# Substitutions in a minibinder against a type III secretion chaperone

The starting design is a 63-residue, three-helix minibinder modelled against a type III secretion system chaperone from Hyphomicrobiales. All structures and outcomes here come from prediction, and none from an assay.

Target: MTDLEFLTSLIAEVGTRDDDIAGVLRTSPNSWLVRFADVDVEIEHQASRDRLVFASVIGPTLAGNREAVLEALLCYGFLWRQTGGMRMALTEPGGDVLQLFDLEAARIDLATLTNVVVNMADNTRNWRVFLAAAADAGSIAAPAQAPAVDSMIRI

Starting binder: SELEVAKRLFNIMMEFLEKYKGDKEIYSKLKELFQQILAKFINNGVKEDDVKELKEKIEKILS

Computed backbone of the complex, before any changes:
Amino acid sequence: MTDLEFLTSLIAEVGTRDDDIAGVLRTSPNSWLVRFADVDVEIEHQASRDRLVFASVIGPTLAGNREAVLEALLCYGFLWRQTGGMRMALTEPGGDVLQLFDLEAARIDLATLTNVVVNMADNTRNWRVFLAAAADAGSIAAPAQAPAVDSMIRI
Amino acid sequence: SELEVAKRLFNIMMEFLEKYKGDKEIYSKLKELFQQILAKFINNGVKEDDVKELKEKIEKILS
């Protein structure tokens, strides 16, 4: 079982590895938030399988093109080998799209952890553009920061 | 198949690119997303023969 204080120290170091990271917060004994200006990436340790789960909020699926959006997200999920294991889910029926990734905690290192977090943030920004365009909103503004702060990751 | 699913994803994204070709800001951002997904698809191991037609179509759109 990977030590939570070790994970806390390692995740805190991620904050020093990329200028785009505004902060790192420990949100519970086994969860952390890596905060960019516009994206939050939540990390949770799941003790039962000794793994880290990463999550970020993409945003809502809106009615106008919802079927096409959901199909694209499911296609992307099927292509997990090409996406590096990133996949999408709804937080609840009719809810927001959540990006998910997971890996074993036992062999995690700083470089891998940083790459996952940065890549998730970049992918989140890009898919937010897609959801906003699909909503037929007329213009894409950069999304506000993902909603604070109840855990995005279900235990 | 992974190839057929990739083609479907690509076709959906092309529909949104076409829909927004008159809005420079949205089109540019959709193009960035499309290019990033395209790069991941090409770089991560679909056989070249299986994707030749897709690559040609993609390159034409992005040119």
């Amino acid at each position: 079982m990977t030590d939570l204080e070790f994970l806390t120290s390692l995740i805190a170091e991620v904050g020093t590895r990329d200028d785009d990271i505004a902060g790192v917060l420990r949100t519970s004994p086994n969860s952390w938030l890596v905060r960019f200006a516009d994206v939050d990436v939540e990390i949770e340790h799941q003790a039962s399988r000794d793994r880290l789960v990463f999550a970020s909020v993409i945003g809502p699926t809106l009615a106008g093109n919802r079927e096409a959006v959901l199909e694209a997200l499911l296609c992307y999920g099927f292509l997990w080998r090409q996406t590096g294991g990133m996949r999408m889910a709804l937080t609840e029926p009719g809810g927001d799209v959540l990006q998910l990734f997971d890996l074993e905690a036992a062999r995690i290192d700083l470089a891998t952890l940083t790459n996952v977090v940065v890549n998730m943030a970049d992918n989140t920004r890009n898919w937010r553009v897609f959801l906003a365009a699909a909503a037929d909103a007329g213009s894409i503004a950069a999304p506000a920061q993902a909603p604070a702060v109840d855990s995005m990751i279900r235990i | 198949s992974e190839l057929e699913v990739a083609k479907r994803l690509f076709n959906i994204m092309m529909e949104f690119l076409e829909k927004y070709k008159g809005d420079k800001e949205i089109y540019s951002k959709l193009k960035e997303l499309f290019q990033q997904i395209l790069a991941k698809f090409i770089n991560n191991g679909v056989k070249e023969d299986d994707v030749k037609e897709l690559k040609e179509k993609i390159e034409k759109i992005l040119s």

Binder helix 1 lays V5, L9, I12 and F16 along a largely nonpolar target surface, while E2 and R8 form salt bridges with target R81 and E71. Helix 2 sets L30 and L33 against the target stretch from N126 to A133. Throughout, residues numbered above 63 are the target's. Each variant is built on and compared with the baseline, the best design so far.

## E2F and R8L

The E2F/R8L variant is predicted to reduce binding. Both helix 1 substitutions replace a charge with a hydrophobic group that cannot pair with target R81 or E71. No reliable pose emerges, so the cause is uncertain.

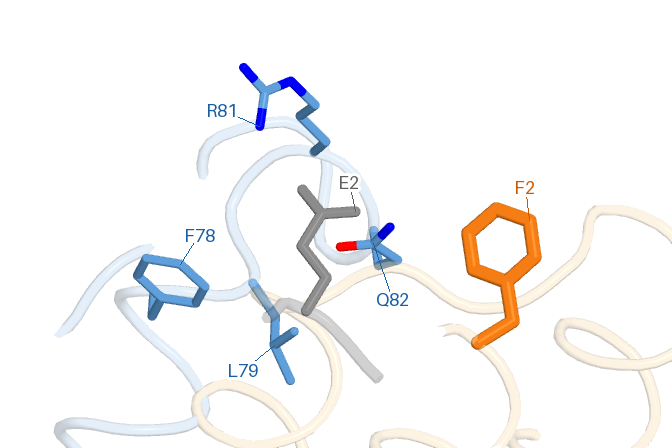
E2F laid onto the earlier pose near R81 and Q82, with the old side chain gray, the new orange and target residues blue. Throughout, dashed lines are the polar contacts of just the one model drawn; a bond that most other predictions lack is treated as absent in the text.

## V5A, Y20N and L33F

Introducing V5A, Y20N and L33F gives a large predicted improvement, and all three enter the baseline. A5 keeps target C75 and L79 but loses F78. N20 retains the hydrogen bond to the A133 backbone, though not to D136. F33 rests against N126 and W127, while binder I12 picks up F130. Aromatic packing beside the tryptophan may help, but no substitution is isolated.

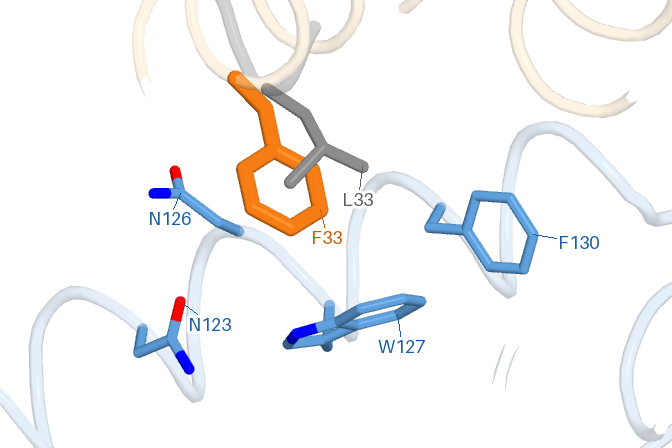
L33F with target N126, W127 and F130.

## R8K and L9T

Following R8K and L9T, predicted binding is greatly reduced. K8 preserves the salt bridge to target E71. T9 trades leucine's packing on A72 and Y76 for hydrogen bonds to their backbone, suggesting that polar contacts poorly replace hydrophobic bulk here.

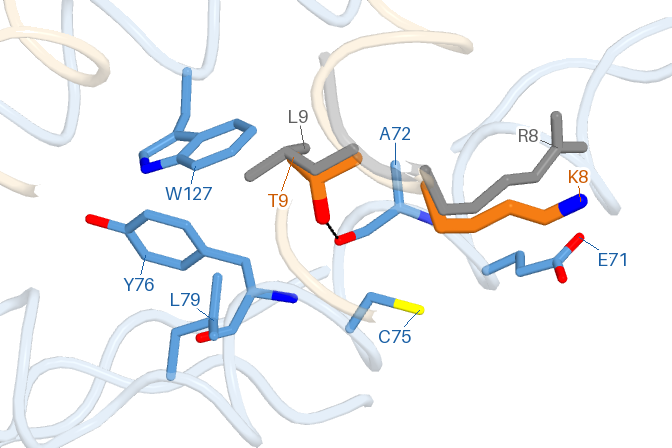
R8K and L9T with target E71, A72 and Y76.

## A5T, N20S and D49E

With A5T, N20S and D49E, the modelled complex seems about as tightly bound, and the baseline stays. T5 regains target F78, whereas the shorter S20 loses the A133 hydrogen bond. Position 49, in helix 3, has no persistent contact either way. The effects may be small or may cancel.

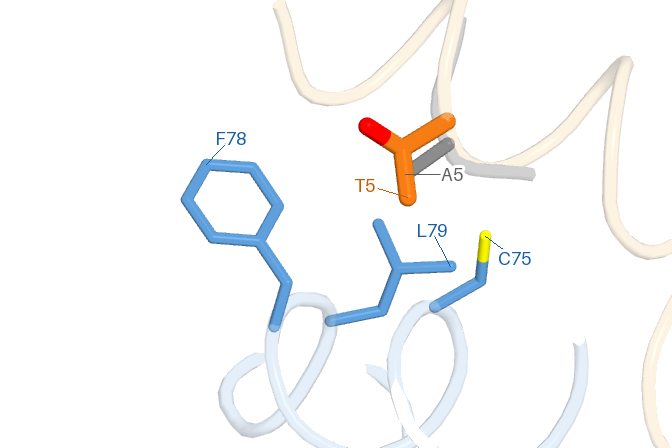
A5T with target C75, F78 and L79.

## S1K, L9E and K40R

The S1K/L9E/K40R variant sharply reduces predicted binding and yields no dependable pose. Binder S1 and K40 only graze the target in the baseline. L9E is the likeliest cause, since it puts a charge where leucine packs against A72 and Y76.

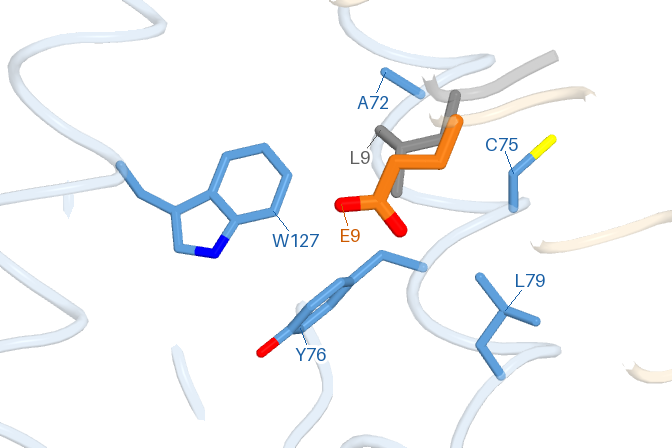
L9E laid onto the earlier pose near target A72 and Y76.

## E2D, D23A and F41Q

Introducing E2D, D23A and F41Q brings a steep decline in predicted binding. D2 keeps the salt bridge to target R81 but drops the Q82 hydrogen bond. In helix 2, Q41 only brushes L79 and Q82, which phenylalanine covered. Loop position 23 makes no lasting contact, so the shorter acid and missing ring are more plausible causes.

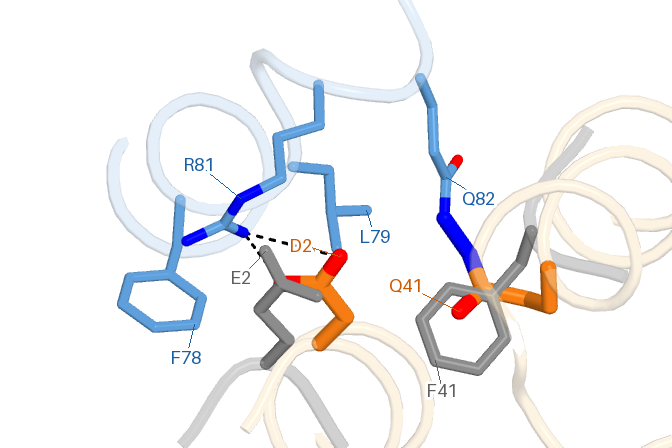
E2D and F41Q with target L79, R81 and Q82.

## K19Y and I26R

Following K19Y and I26R, predicted binding is reduced. At the end of helix 1, Y19 exchanges a hydrogen bond to target N65 for packing on A137. R26, in helix 2, keeps A132 and A133 and adds a salt bridge to D136. Exposed salt bridges often contribute little because water competes for both charges.

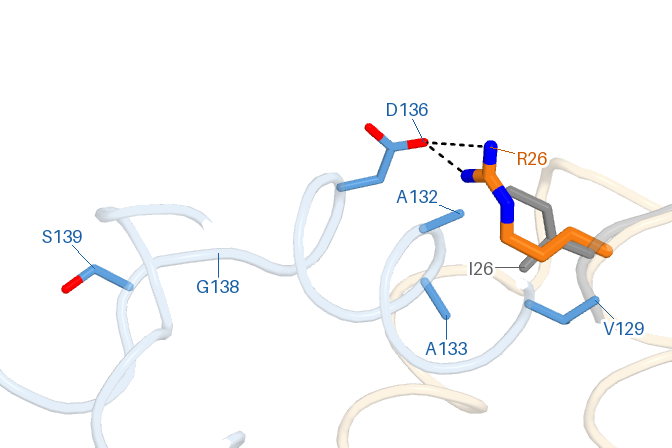
I26R with target A132, A133 and D136.

## L17I and D23N

With L17I and D23N, the modelled complex seems more tightly bound, and both are carried forward. Position 17 has no stable target contact before or after, and N23 just reaches target D136. Removing an acid near that aspartate may ease repulsion, although D23A also removed it in a poorer variant. The contacts leave the gain largely unexplained.

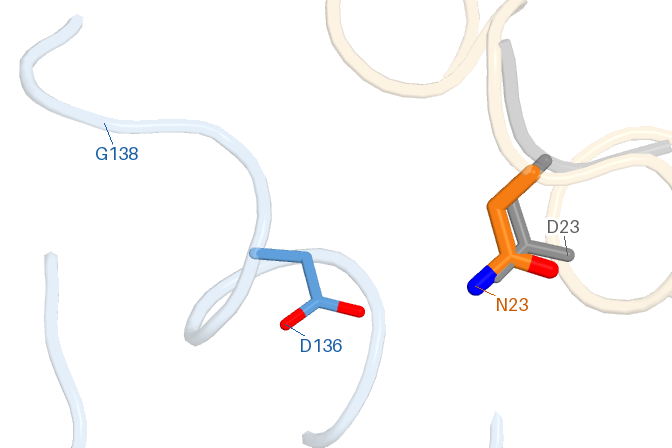
D23N with target D136 and G138.

## E15F, F33W and N44G

The E15F/F33W/N44G variant greatly reduces predicted binding, and its placement is unreliable. Binder E15 had no regular target contact. Tryptophan may be too large beside target N126 and W127, while glycine removes the side chain resting on Q82 and could loosen helix 2.

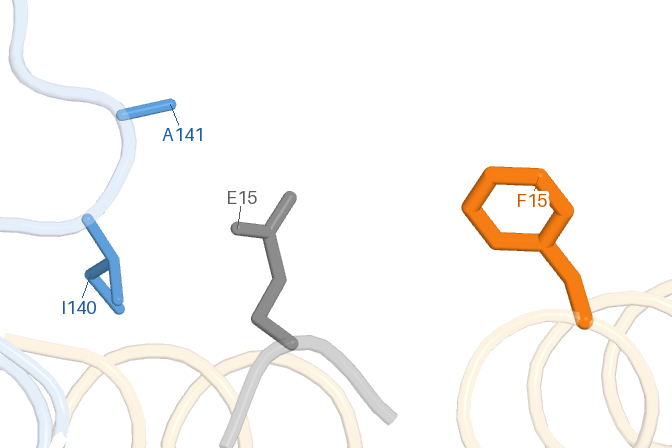
E15F laid onto the earlier pose near target I140 and A141.

## I12K and F33W

Introducing I12K and F33W produces a large predicted decline, without a trustworthy pose. Lysine brings a charge to where isoleucine contacts target A68, E71, A72 and F130. F33W again accompanies a loss, but is never tested alone.

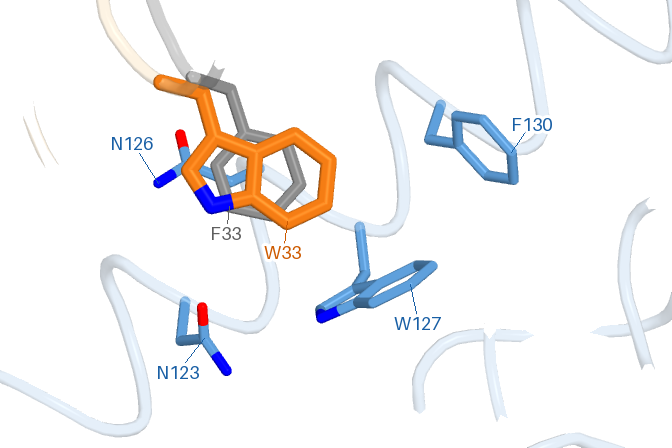
F33W with target N126, W127 and F130.

## A5G, N20Q and F33Y

Following A5G, N20Q and F33Y, predicted binding is much reduced. The binder shifts, and all three residues make only glancing contact: G5 with target C75, Q20 with A133 and D136, and Y33 with Y76 and N123. Glycine's poor helix propensity or tyrosine's extra hydroxyl could contribute.

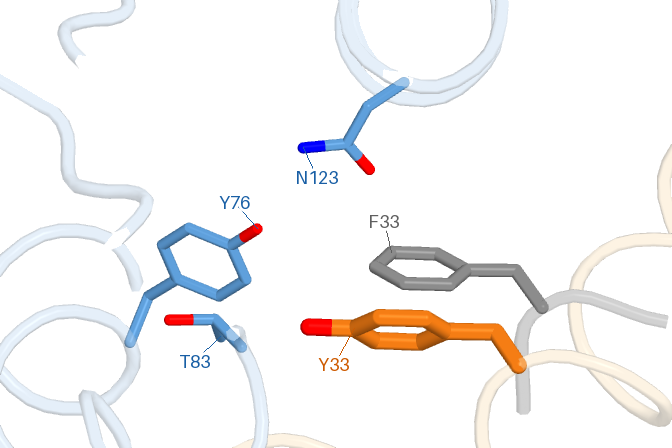
F33Y near target Y76 and N123, with the old binder laid onto the new pose.

## M13F, K40E and L62K

With M13F, K40E and L62K, the modelled complex seems more tightly bound, and this becomes the baseline. In helix 1, methionine reached target F130, whereas F13 contacts both F130 and W127. Binder F16 also gains A68 and A133. E40 skims Q82 and T83, and position 62 stays off the interface. Fuller aromatic packing is a plausible, though unisolated, explanation.

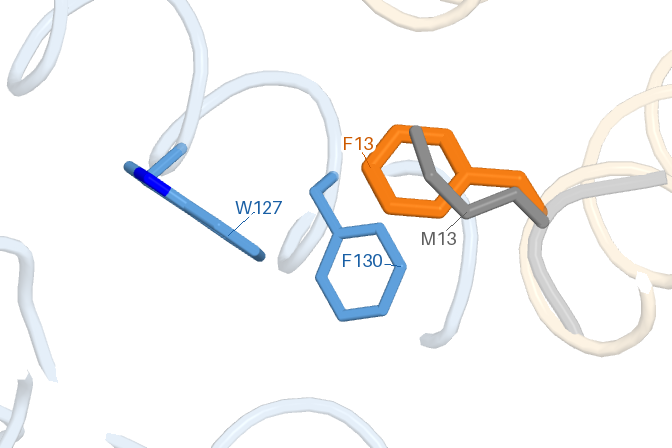
M13F with target W127 and F130.

## S28T, V46I and K55I

The S28T/V46I/K55I variant does essentially nothing to predicted binding and is not retained. The larger loop residue I46 turns a light touch on target Q82 into packing, with no evident benefit. Positions 28 and 55 have no sustained target contact.

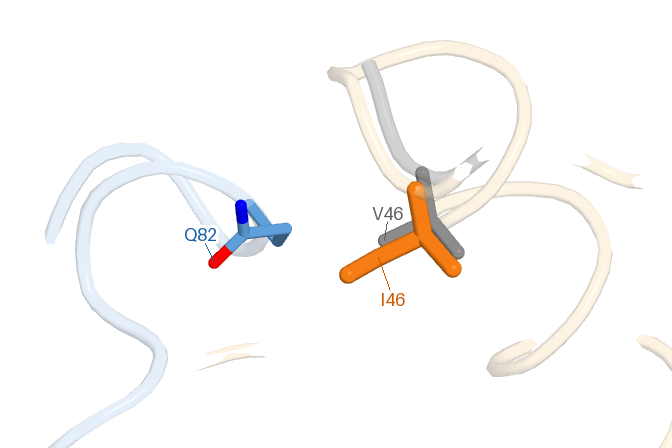
V46I with target Q82.

## E2M, F16Y and E40K

Introducing E2M, F16Y and E40K gives a large predicted decline and leaves the pose uncertain. E40K restores a previously tolerated residue, which points toward the other two. Methionine cannot form the salt bridge to target R81, and Y16 adds a hydroxyl to a mostly nonpolar site lined by A68, V69, F130 and A134.

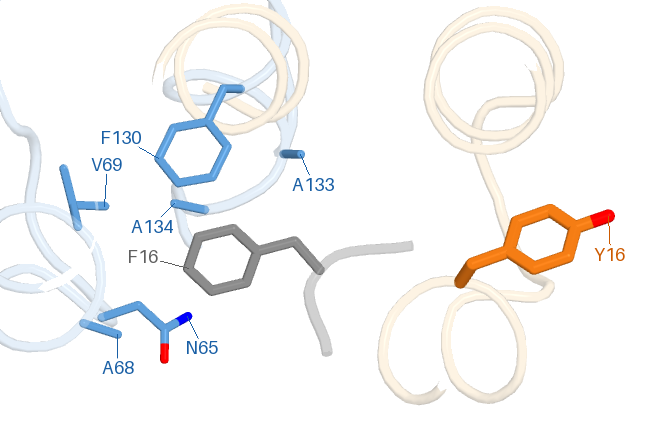
F16Y laid onto the earlier pose near target A68, V69, F130 and A134.

## K19M, F41W and N44Q

Following K19M, F41W and N44Q, predicted binding is reduced. M19 lies against target N65 in place of lysine's backbone hydrogen bonds to A133 and A135. W41, although larger, keeps L79 and Q82 but loses Y76 and T83. Q44 gives up the bond to the Q82 backbone. Any of these losses could matter.

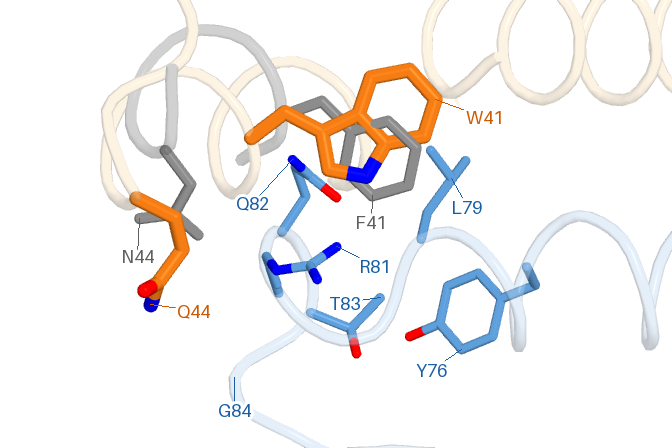
F41W and N44Q with target Y76, L79, Q82 and T83.

## I12Y, F13V and F33M

With I12Y, F13V and F33M, the modelled complex seems far more loosely bound. Y12 gains a hydrogen bond to target E71 but leaves F130, V13 loses W127, and M33 loses N126. The binder moves, pulling A5 off C75 and L79. Reshaping the central packing probably outweighs the new bond.

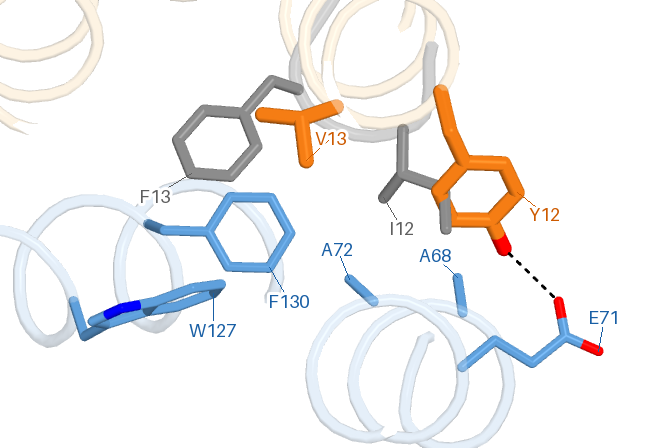
I12Y and F13V with target E71, W127 and F130.

## The final design and what the target favors

The best design is the M13F/K40E/L62K variant, which also carries V5A, L17I, Y20N, D23N and L33F. It is predicted to bind far better than the start, with a confidently modelled interface.

Final binder: SELEAAKRLFNIFMEFIEKNKGNKEIYSKLKEFFQQILAEFINNGVKEDDVKELKEKIEKIKS

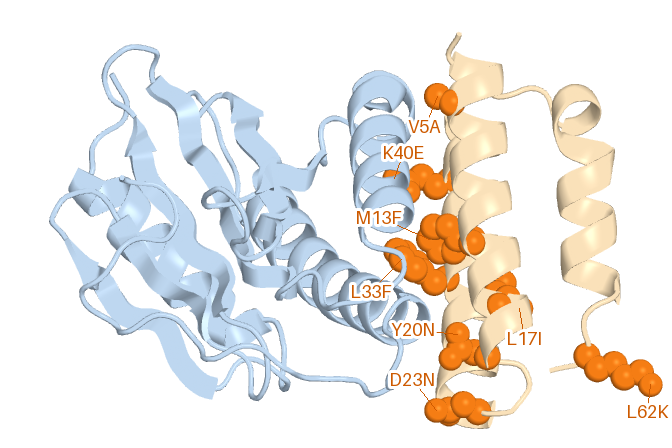
The final complex, with the target pale blue, the binder pale orange and side chains that differ from the start as orange spheres.

The predictions favor a hydrophobic center: binder L9 and I12 against target A72, with F13, F16 and F33 around W127 and F130, and F41 over L79 and Q82. Alanine or threonine appears acceptable at position 5. At the edges, they favor E2 and R8 opposite target R81 and E71, and K19, N20 and N44 within reach of the target backbone.

Because substitutions came in groups, individual assignments remain inferences. The predictions disfavor polar or charged residues at 9 and 12, replacing the phenylalanines with tyrosine, tryptophan or smaller residues, glycine in the contacting helices, and losing the glutamate at 2. An added salt bridge or hydrogen bond does not by itself ensure better predicted binding.